# Recognizing the loops of a bacterial cupin

An asparagine projects from a loop of this bacterial cupin, its amide able both to donate and to accept hydrogen bonds. Neighboring loops surround it with prolines, a methionine and several charged side chains. The binder is a 63-residue minibinder that lays its second and third helices across this surface.

Target sequence: MKKLICAVWLAVLVSSAVYADDPAGIRVETLAKTSSSWDGTPLPAYPTDRPQITILRITIPAGTNLPLHTHPVINAGVLLSGELTVITEKDETLVLKAGDPIVEVVNKRHYGKNTGVGPAEILVFYAGSPEMPISVKQ

Starting binder sequence: VEDMTKEELAAEFERILKELLARNPKDPAAQNGLGIVAVLKRGGSVEDARAFVRYYRRYLARQ

Predicted starting complex, target first:
Amino acid sequence: MKKLICAVWLAVLVSSAVYADDPAGIRVETLAKTSSSWDGTPLPAYPTDRPQITILRITIPAGTNLPLHTHPVINAGVLLSGELTVITEKDETLVLKAGDPIVEVVNKRHYGKNTGVGPAEILVFYAGSPEMPISVKQ
Amino acid sequence: VEDMTKEELAAEFERILKELLARNPKDPAAQNGLGIVAVLKRGGSVEDARAFVRYYRRYLARQ
């Protein structure tokens, strides 16, 4: 038991030793790299007209259900704090915890609910075009 | 578009998409537009339908 614990900590220490030899402290972690939304559906192509990026910070109180909606544009986000559950019209479900990315469904009815005990905060990035809606309430 | 019903707006939207796809079957705005019009037929407001028709009319004019 002590030898197995030492082996696990030695693997962590080897990683920490490599970590200690990185004086700049720059770390890169890929949170998402995909051509599909989280439900497995292929994403649409990027717009070819004039682009417009929208970044929203959305705070969702505990126990809140967001309305059923769709997005006509590619959108992706990161949950900053709390917990959020995303549910499609086909009952496909994604649970997000703080730090988790989402590549959201496009042109598919879905809603979110805060399944945590405190507020949820999410950043969402929309890759759209001027005058194009980014959300359609269903 | 201000005096059009949602049904008339959906029909106009489909007409525009048909024209775009005739010019380029892989037009990315037109391909995505097929999904948008399907969603609009199931829900969404007439104001949303107007916004999409206005956007796609301008997009078509630039092609």

The structures here are models, and every effect on binding is a prediction drawn from them, not a measurement.

At the start, the binder's helix 2 meets that asparagine, the target's N107, through N32 and V39. On helix 3, binder F52 rests among the target's P72, M132, P133 and V136, while Y55, R58 and R62 reach toward the target's D49 and E131. Each candidate carries one or more replacements in the binder and is compared with the baseline, the best design up to that point.

## The contact face of the helices

D48P+F52W is predicted to bind far worse than the starting design. Binder D48 lies against the target's V136 and F52 fills the nonpolar patch beside it, but the candidate finds no reliable placement. Tryptophan may be too bulky for the patch, and proline may disturb helix 3; their effects cannot be separated.

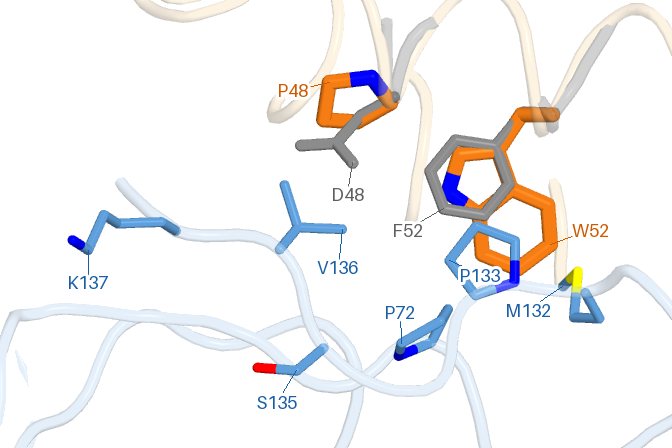
F52W and D48P laid onto the earlier pose near the target's P72, M132, P133 and V136, with old side chains gray, new ones orange and target residues blue. Dashes in these pictures mark polar contacts in a single prediction; only those that persist from model to model count as bonds in the text.

With I36L+D48L, predicted binding is again much worse. The starting binder sets I36 against the target's P72 and D48 against V136, and the model cannot settle on an arrangement with leucines there. Although leucine suits nonpolar neighbors in principle, the exchange at position 36 moves the side chain's branch point and could spoil a close fit.

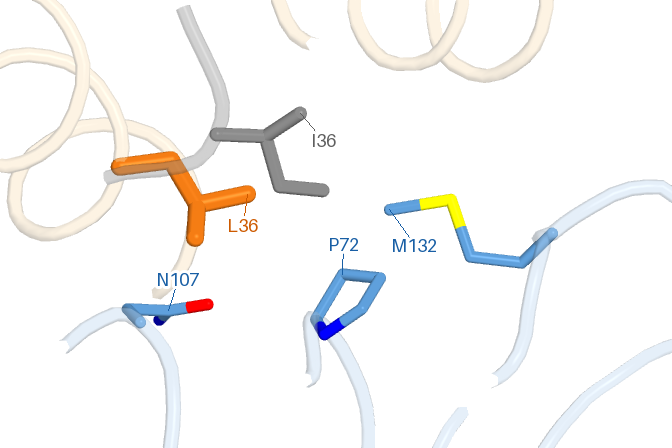
I36L beside the target's P72, N107 and M132.

The candidate G35P+R58F is also expected to bind far worse. Binder G35 only grazes the target's N107, whereas R58 forms a salt bridge with E131. No trustworthy complex emerges after the change. Proline in mid-helix removes a backbone hydrogen bond donor and phenylalanine cannot pair with a carboxylate, so either could be responsible.

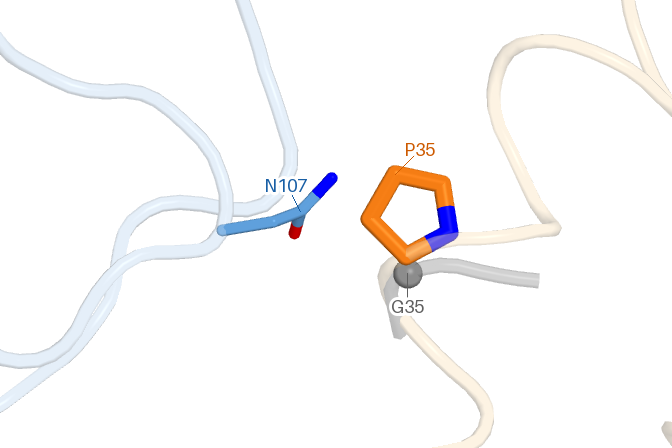
G35P next to the target's N107.

Y55L alone makes predicted binding much worse. The binder's tyrosine hydrogen-bonds to the target's D49 and lies against S129 and M132; with leucine, the binder's position becomes uncertain. This spot, part polar and part nonpolar, probably needs the reach of the ring, its hydroxyl, or both.

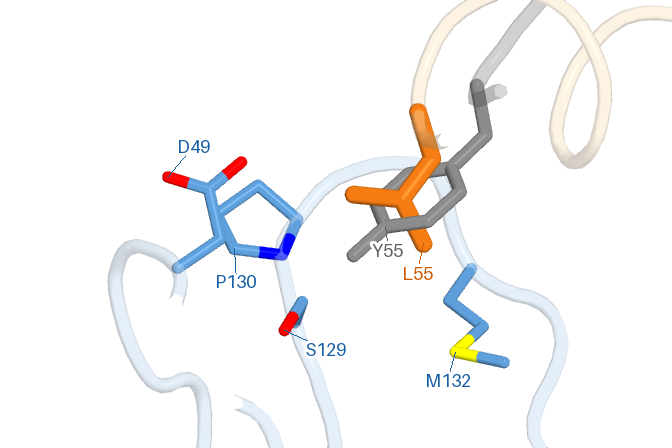
Y55L among the target's D49, S129, P130 and M132.

## Around the target's N107 and P133

A29E+I36T is predicted to bind better and becomes the baseline. Binder A29 has no lasting contact, but glutamate reaches the target's P47 and hydrogen-bonds to the backbone of T48 and D49. At position 36, threonine trades isoleucine's contact with the target's P72 for a hydrogen bond to N107.

Elsewhere, binder V39 gains a backbone hydrogen bond to the target's Q138 and R58 bonds to the backbone of P130, while Y55 now rests against D49 without bonding to it. Both replacements supply polar groups where the target offers partners, and the gain belongs to the pair.

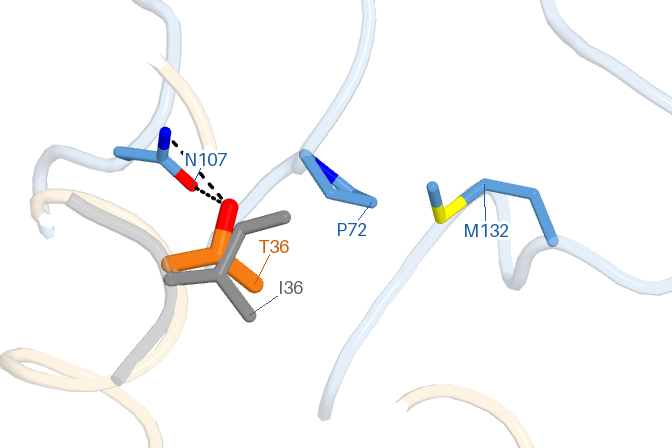
I36T with the target's P72, N107 and M132.

For V37L+A51G, the prediction is better binding, and both replacements are carried forward. Binder position 37 makes no sustained contact with either side chain. A51 lies against the target's P133, whereas G51 merely brushes E131.

Around them, binder P28 meets the target's A45, D48 meets P133 and R54 meets E131, although hydrogen bonds from E29 to the D49 backbone, V39 to Q138 and Y55 to S129 disappear. Removing a methyl group may let helix 3 settle differently, but the contacts give no clear explanation.

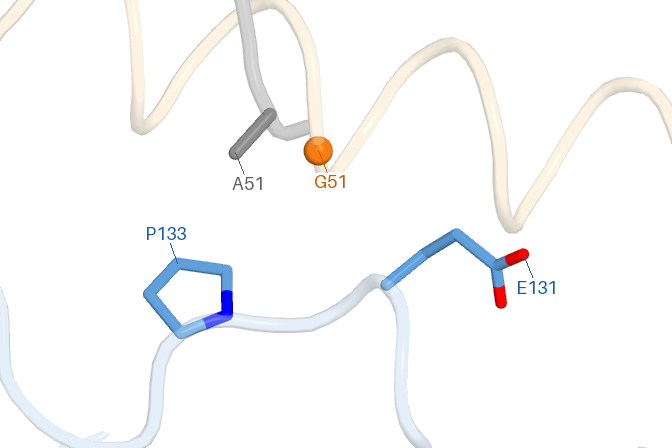
A51G near the target's E131 and P133.

V39N is predicted to bind better still and joins the baseline. The binder's valine sits against the target's T70 and N107. Asparagine keeps the T70 contact, hydrogen-bonds to the N107 backbone and restores the backbone bond to Q138. Binder R58 also bonds to the P130 backbone, while D48 leaves V136. Because this replacement comes alone, the gain is its own, plausibly because a short amide can satisfy an exposed backbone group that valine can only cover.

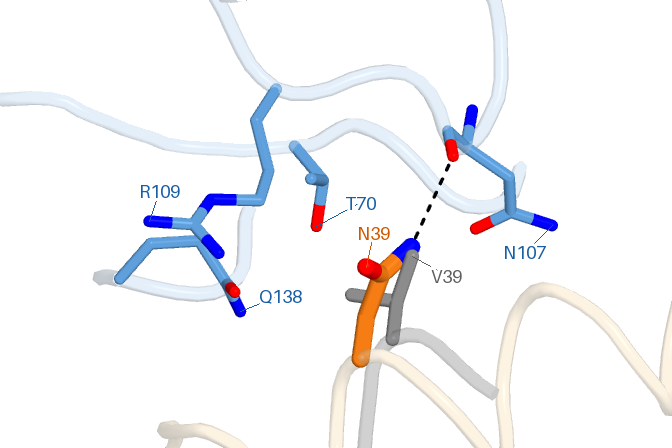
V39N among the target's T70, N107, R109 and Q138.

T36L+F52M leads to far worse predicted binding. Binder L36 touches the target's P72, N107 and M132 but lacks threonine's hydrogen bond. M52 keeps the target's M132 and P133 while giving up phenylalanine's contacts with P72 and V136. Binder D48 and Y56 pick up contacts, but P28, E29 and N32 lose theirs with the target's A45, P47 and P44. The added nonpolar contact apparently does not compensate for these losses.

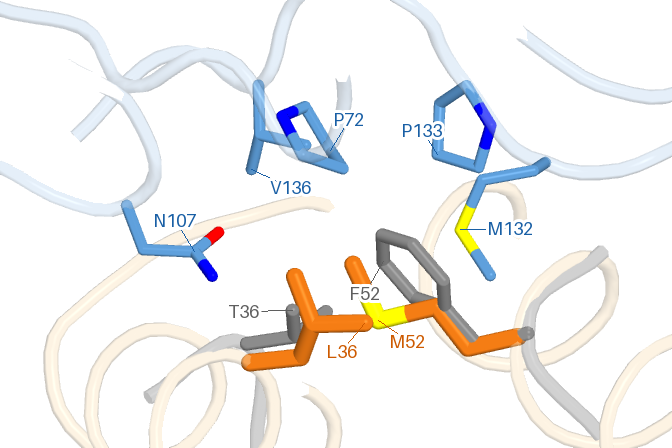
F52M and T36L against the target's P72, N107, M132, P133 and V136.

## The charged rim and the center

Y55A+R58W is modeled as binding far worse. In the baseline, binder Y55 lies across the target's P47, D49, S129 and M132, and R58 forms salt bridges with D49 and E131. The candidate has no dependable docked structure. It removes a broad ring and a positive charge together, and tryptophan's bulk seems to substitute for neither.

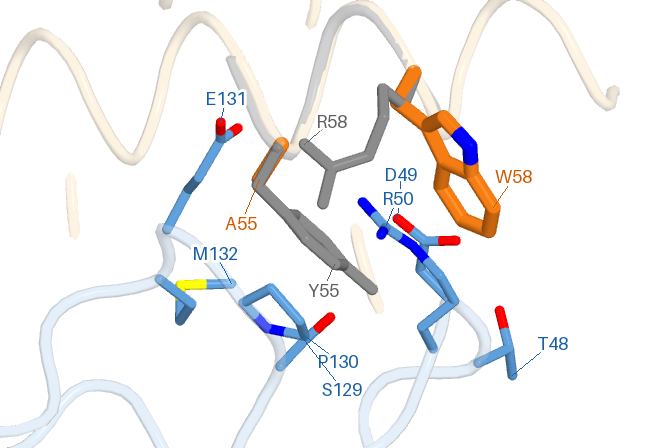
Y55A and R58W laid onto the earlier pose near the target's D49, S129, E131 and M132.

Predicted binding is worse with N39E+R62Y. Binder E39 keeps the target's T70 and Q138 and reaches R109, but loses the hydrogen bond to the N107 backbone. Unlike an amide, a carboxylate has no hydrogen to donate. Y62 only skims the target's D49, where arginine forms a salt bridge, and binder R58 loses its bonds to P130 and E131. The cost may come from either helix.

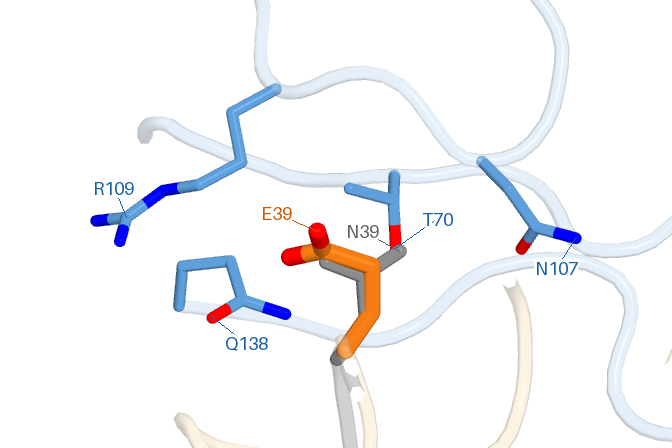
N39E near the target's T70, N107, R109 and Q138.

N32T+R42L is predicted to bind about as well as the baseline, which stays in place. Binder T32 retains contact with the target's P44 and the backbone bond to N107, but drops asparagine's other hydrogen bonds to N107 and P72. L42 gives up a salt bridge with the target's E89 and also ends an unfavorable approach to the positive R109. That relief may offset the losses, or the lost bonds may contribute little.

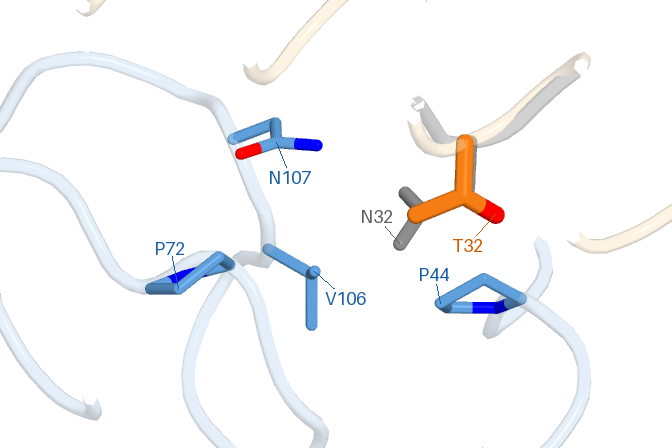
N32T beside the target's P44, P72, V106 and N107.

On its own, F52E is predicted to bind far worse. The binder's phenylalanine nests among the target's P72, M132, P133 and V136, and with glutamate no convincing complex forms. Burying a carboxylate here would strip away its water without offering a countercharge, a likely penalty on top of losing the ring.

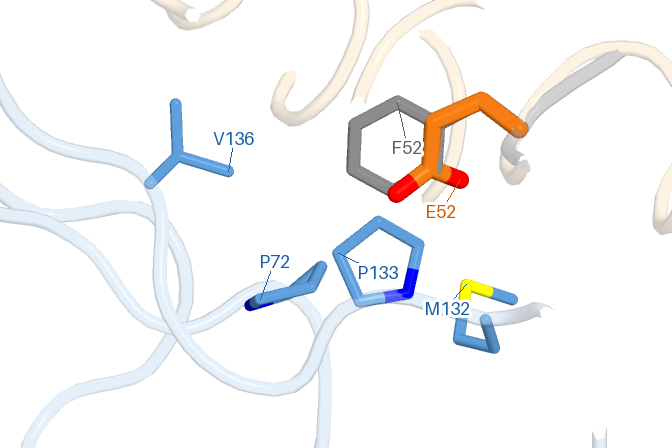
F52E laid onto the earlier pose among the target's P72, M132, P133 and V136.

G35Y+T36S leaves predicted binding essentially unchanged and is not adopted. Binder Y35 leans on the target's N107, which glycine scarcely reaches. S36 preserves threonine's hydrogen bond to N107 but loses the P72 contact. Binder N39, D48 and Y56 add contacts with the target's N107, V136 and M132, to no net benefit. The result suggests that the hydroxyl is the useful feature at position 36, though the tyrosine could be masking a loss.

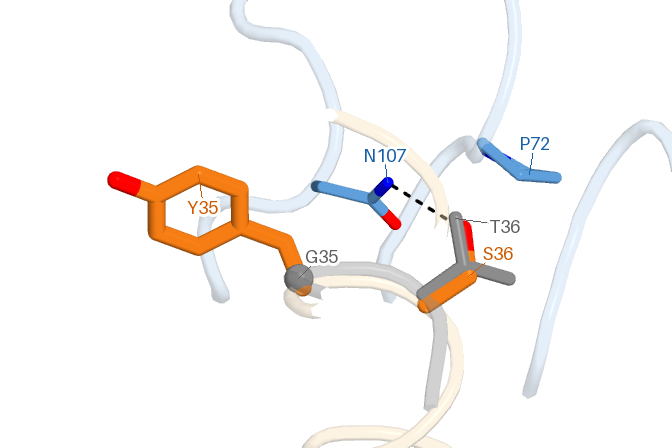
T36S and G35Y next to the target's P72 and N107.

Much worse binding is predicted for T36L+G43T. Binder T43, in the loop between the helices, hydrogen-bonds to the target's Q138, which glycine hardly meets. L36 touches P72 and N107 but again cannot hydrogen-bond through its side chain. Binder N32 loses its bond to the P72 backbone and its own backbone bond to N107, and E29 leaves P47. Leucine at 36 is a recurring suspect, although it never appears alone, and threonine may strain a turn suited to glycine.

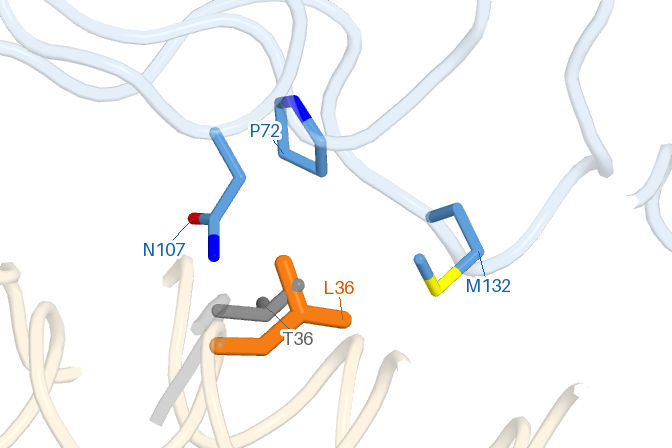
T36L beside the target's P72, N107 and M132.

## Helix 3 and the flanking loops

R58M is expected to bind worse. The binder's arginine bridges the target's D49 and E131 and hydrogen-bonds to the P130 backbone, despite lying near the positive R50. Methionine keeps only nonpolar contact with R50 and E131. The attraction to the acidic residues therefore appears to outweigh the repulsion from R50.

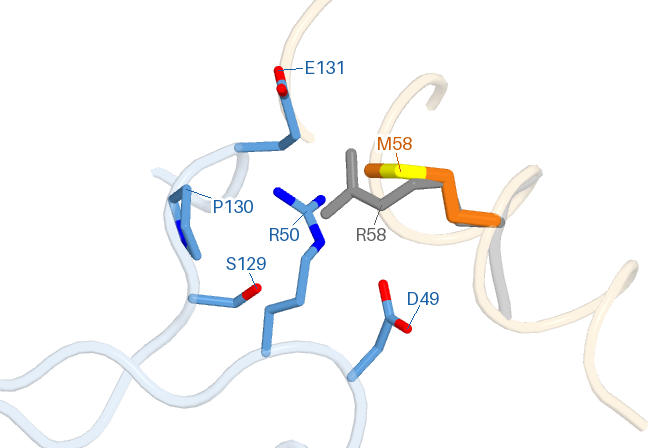
R58M among the target's D49, R50, P130 and E131.

With G51H+R62Y, the binder is predicted to bind far worse. Binder G51 sits just within reach of the target's E131 and P133, and R62 pairs with D49; the candidate cannot be placed with confidence. Histidine may crowd the narrow gap. R62Y also appears in a milder decline with N39E, which casts suspicion on histidine without isolating it.

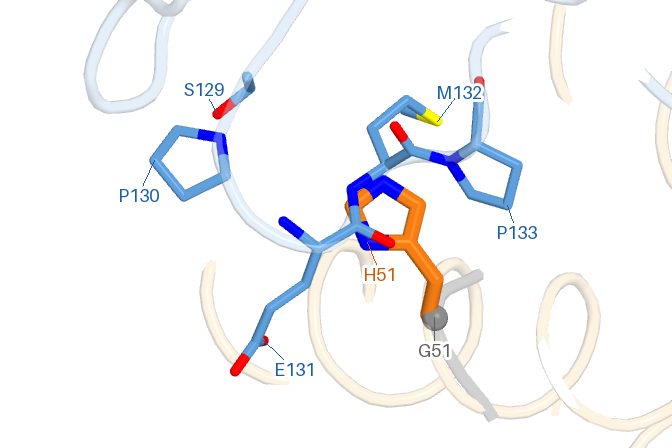
G51H laid onto the earlier pose near the target's E131, M132 and P133.

G44W+R58I gives much worse predicted binding. The backbone of binder G44 hydrogen-bonds to that of the target's K137, whereas W44 holds no regular contact, perhaps because the loop changes shape. I58 makes only glancing contact with the target's D49, R50 and E131, without arginine's salt bridges. Each replacement thus removes a polar attachment.

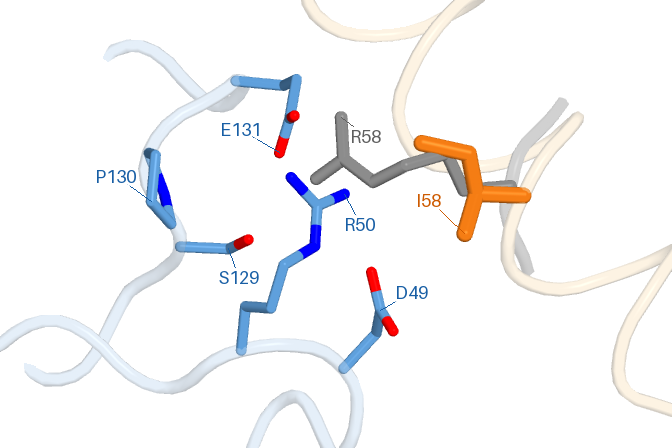
R58I near the target's D49, R50, P130 and E131.

The prediction for N32R+R62W is far worse binding. Binder R32 keeps the backbone bond to the target's N107, but shifts from P44 to P47 and loses asparagine's other hydrogen bonds. E29 and Y55 both leave the target's P47, and P28 leaves A45, suggesting that the long side chain displaces its neighbors. Meanwhile, binder W62 abandons the target's D49 entirely.

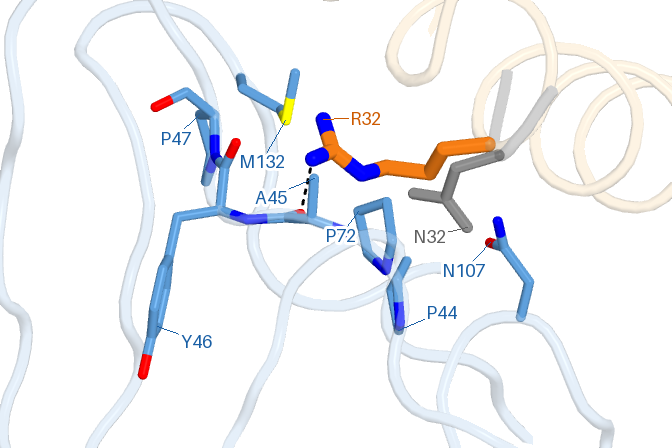
N32R near the target's P44, P47, P72 and N107.

R58L by itself is predicted to bind far worse. The binder's links from this position to the target's D49, E131 and P130 vanish, and leucine makes no persistent contact in their place. Lost charge probably hurts both this candidate and R58M. Methionine's longer, flexible chain still reaches the target, which may explain its smaller penalty.

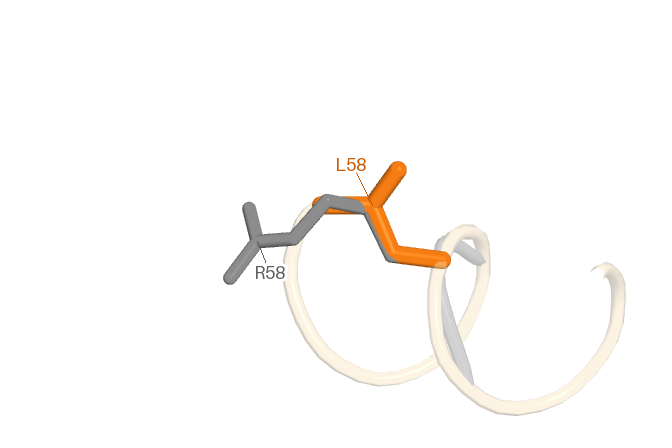
R58L, with the old binder laid onto the new pose and no target residue close enough to be drawn.

## What this target wants from a binder

The best design combines A29E, I36T, V37L, V39N and A51G. It is predicted to bind far better than the starting design, with a confidently modeled interface.

Best binder sequence: VEDMTKEELAAEFERILKELLARNPKDPEAQNGLGTLANLKRGGSVEDARGFVRYYRRYLARQ

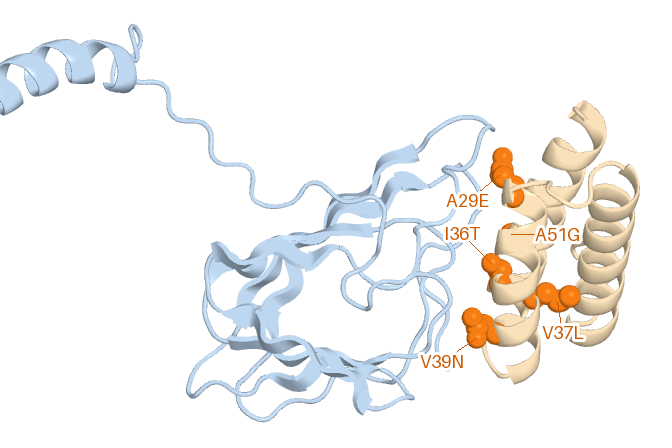
The whole final complex, with the target pale blue, the binder pale orange and the side chains that differ from the start as orange spheres.

On binder helix 2, the predictions favor compact polar side chains facing the target's N107: asparagine at 39, a hydroxyl at 36 and asparagine at 32, where threonine is tolerated alongside R42L. Glutamate at 29, introduced together with T36, extends the interface to the target's P47 and T48.

On helix 3, they favor phenylalanine at 52 for the proline and methionine patch, tyrosine at 55 for its partly polar edge, and arginine at 58 for the target's D49 and E131. Single replacements support each of these choices. Evidence from paired replacements also favors keeping arginine at 62, very little bulk at 51, and the loop glycines at 43 and 44.

The predictions argue against a negative charge at 52, a shorter aliphatic side chain at 55 and nonpolar replacements at 58. Less directly, they discourage leucine at 36, arginine at 32 and new prolines in the contacting helices. The favored binder sets its aromatic rings against the target's nonpolar patch and surrounds them with polar groups of the right length to reach their partners.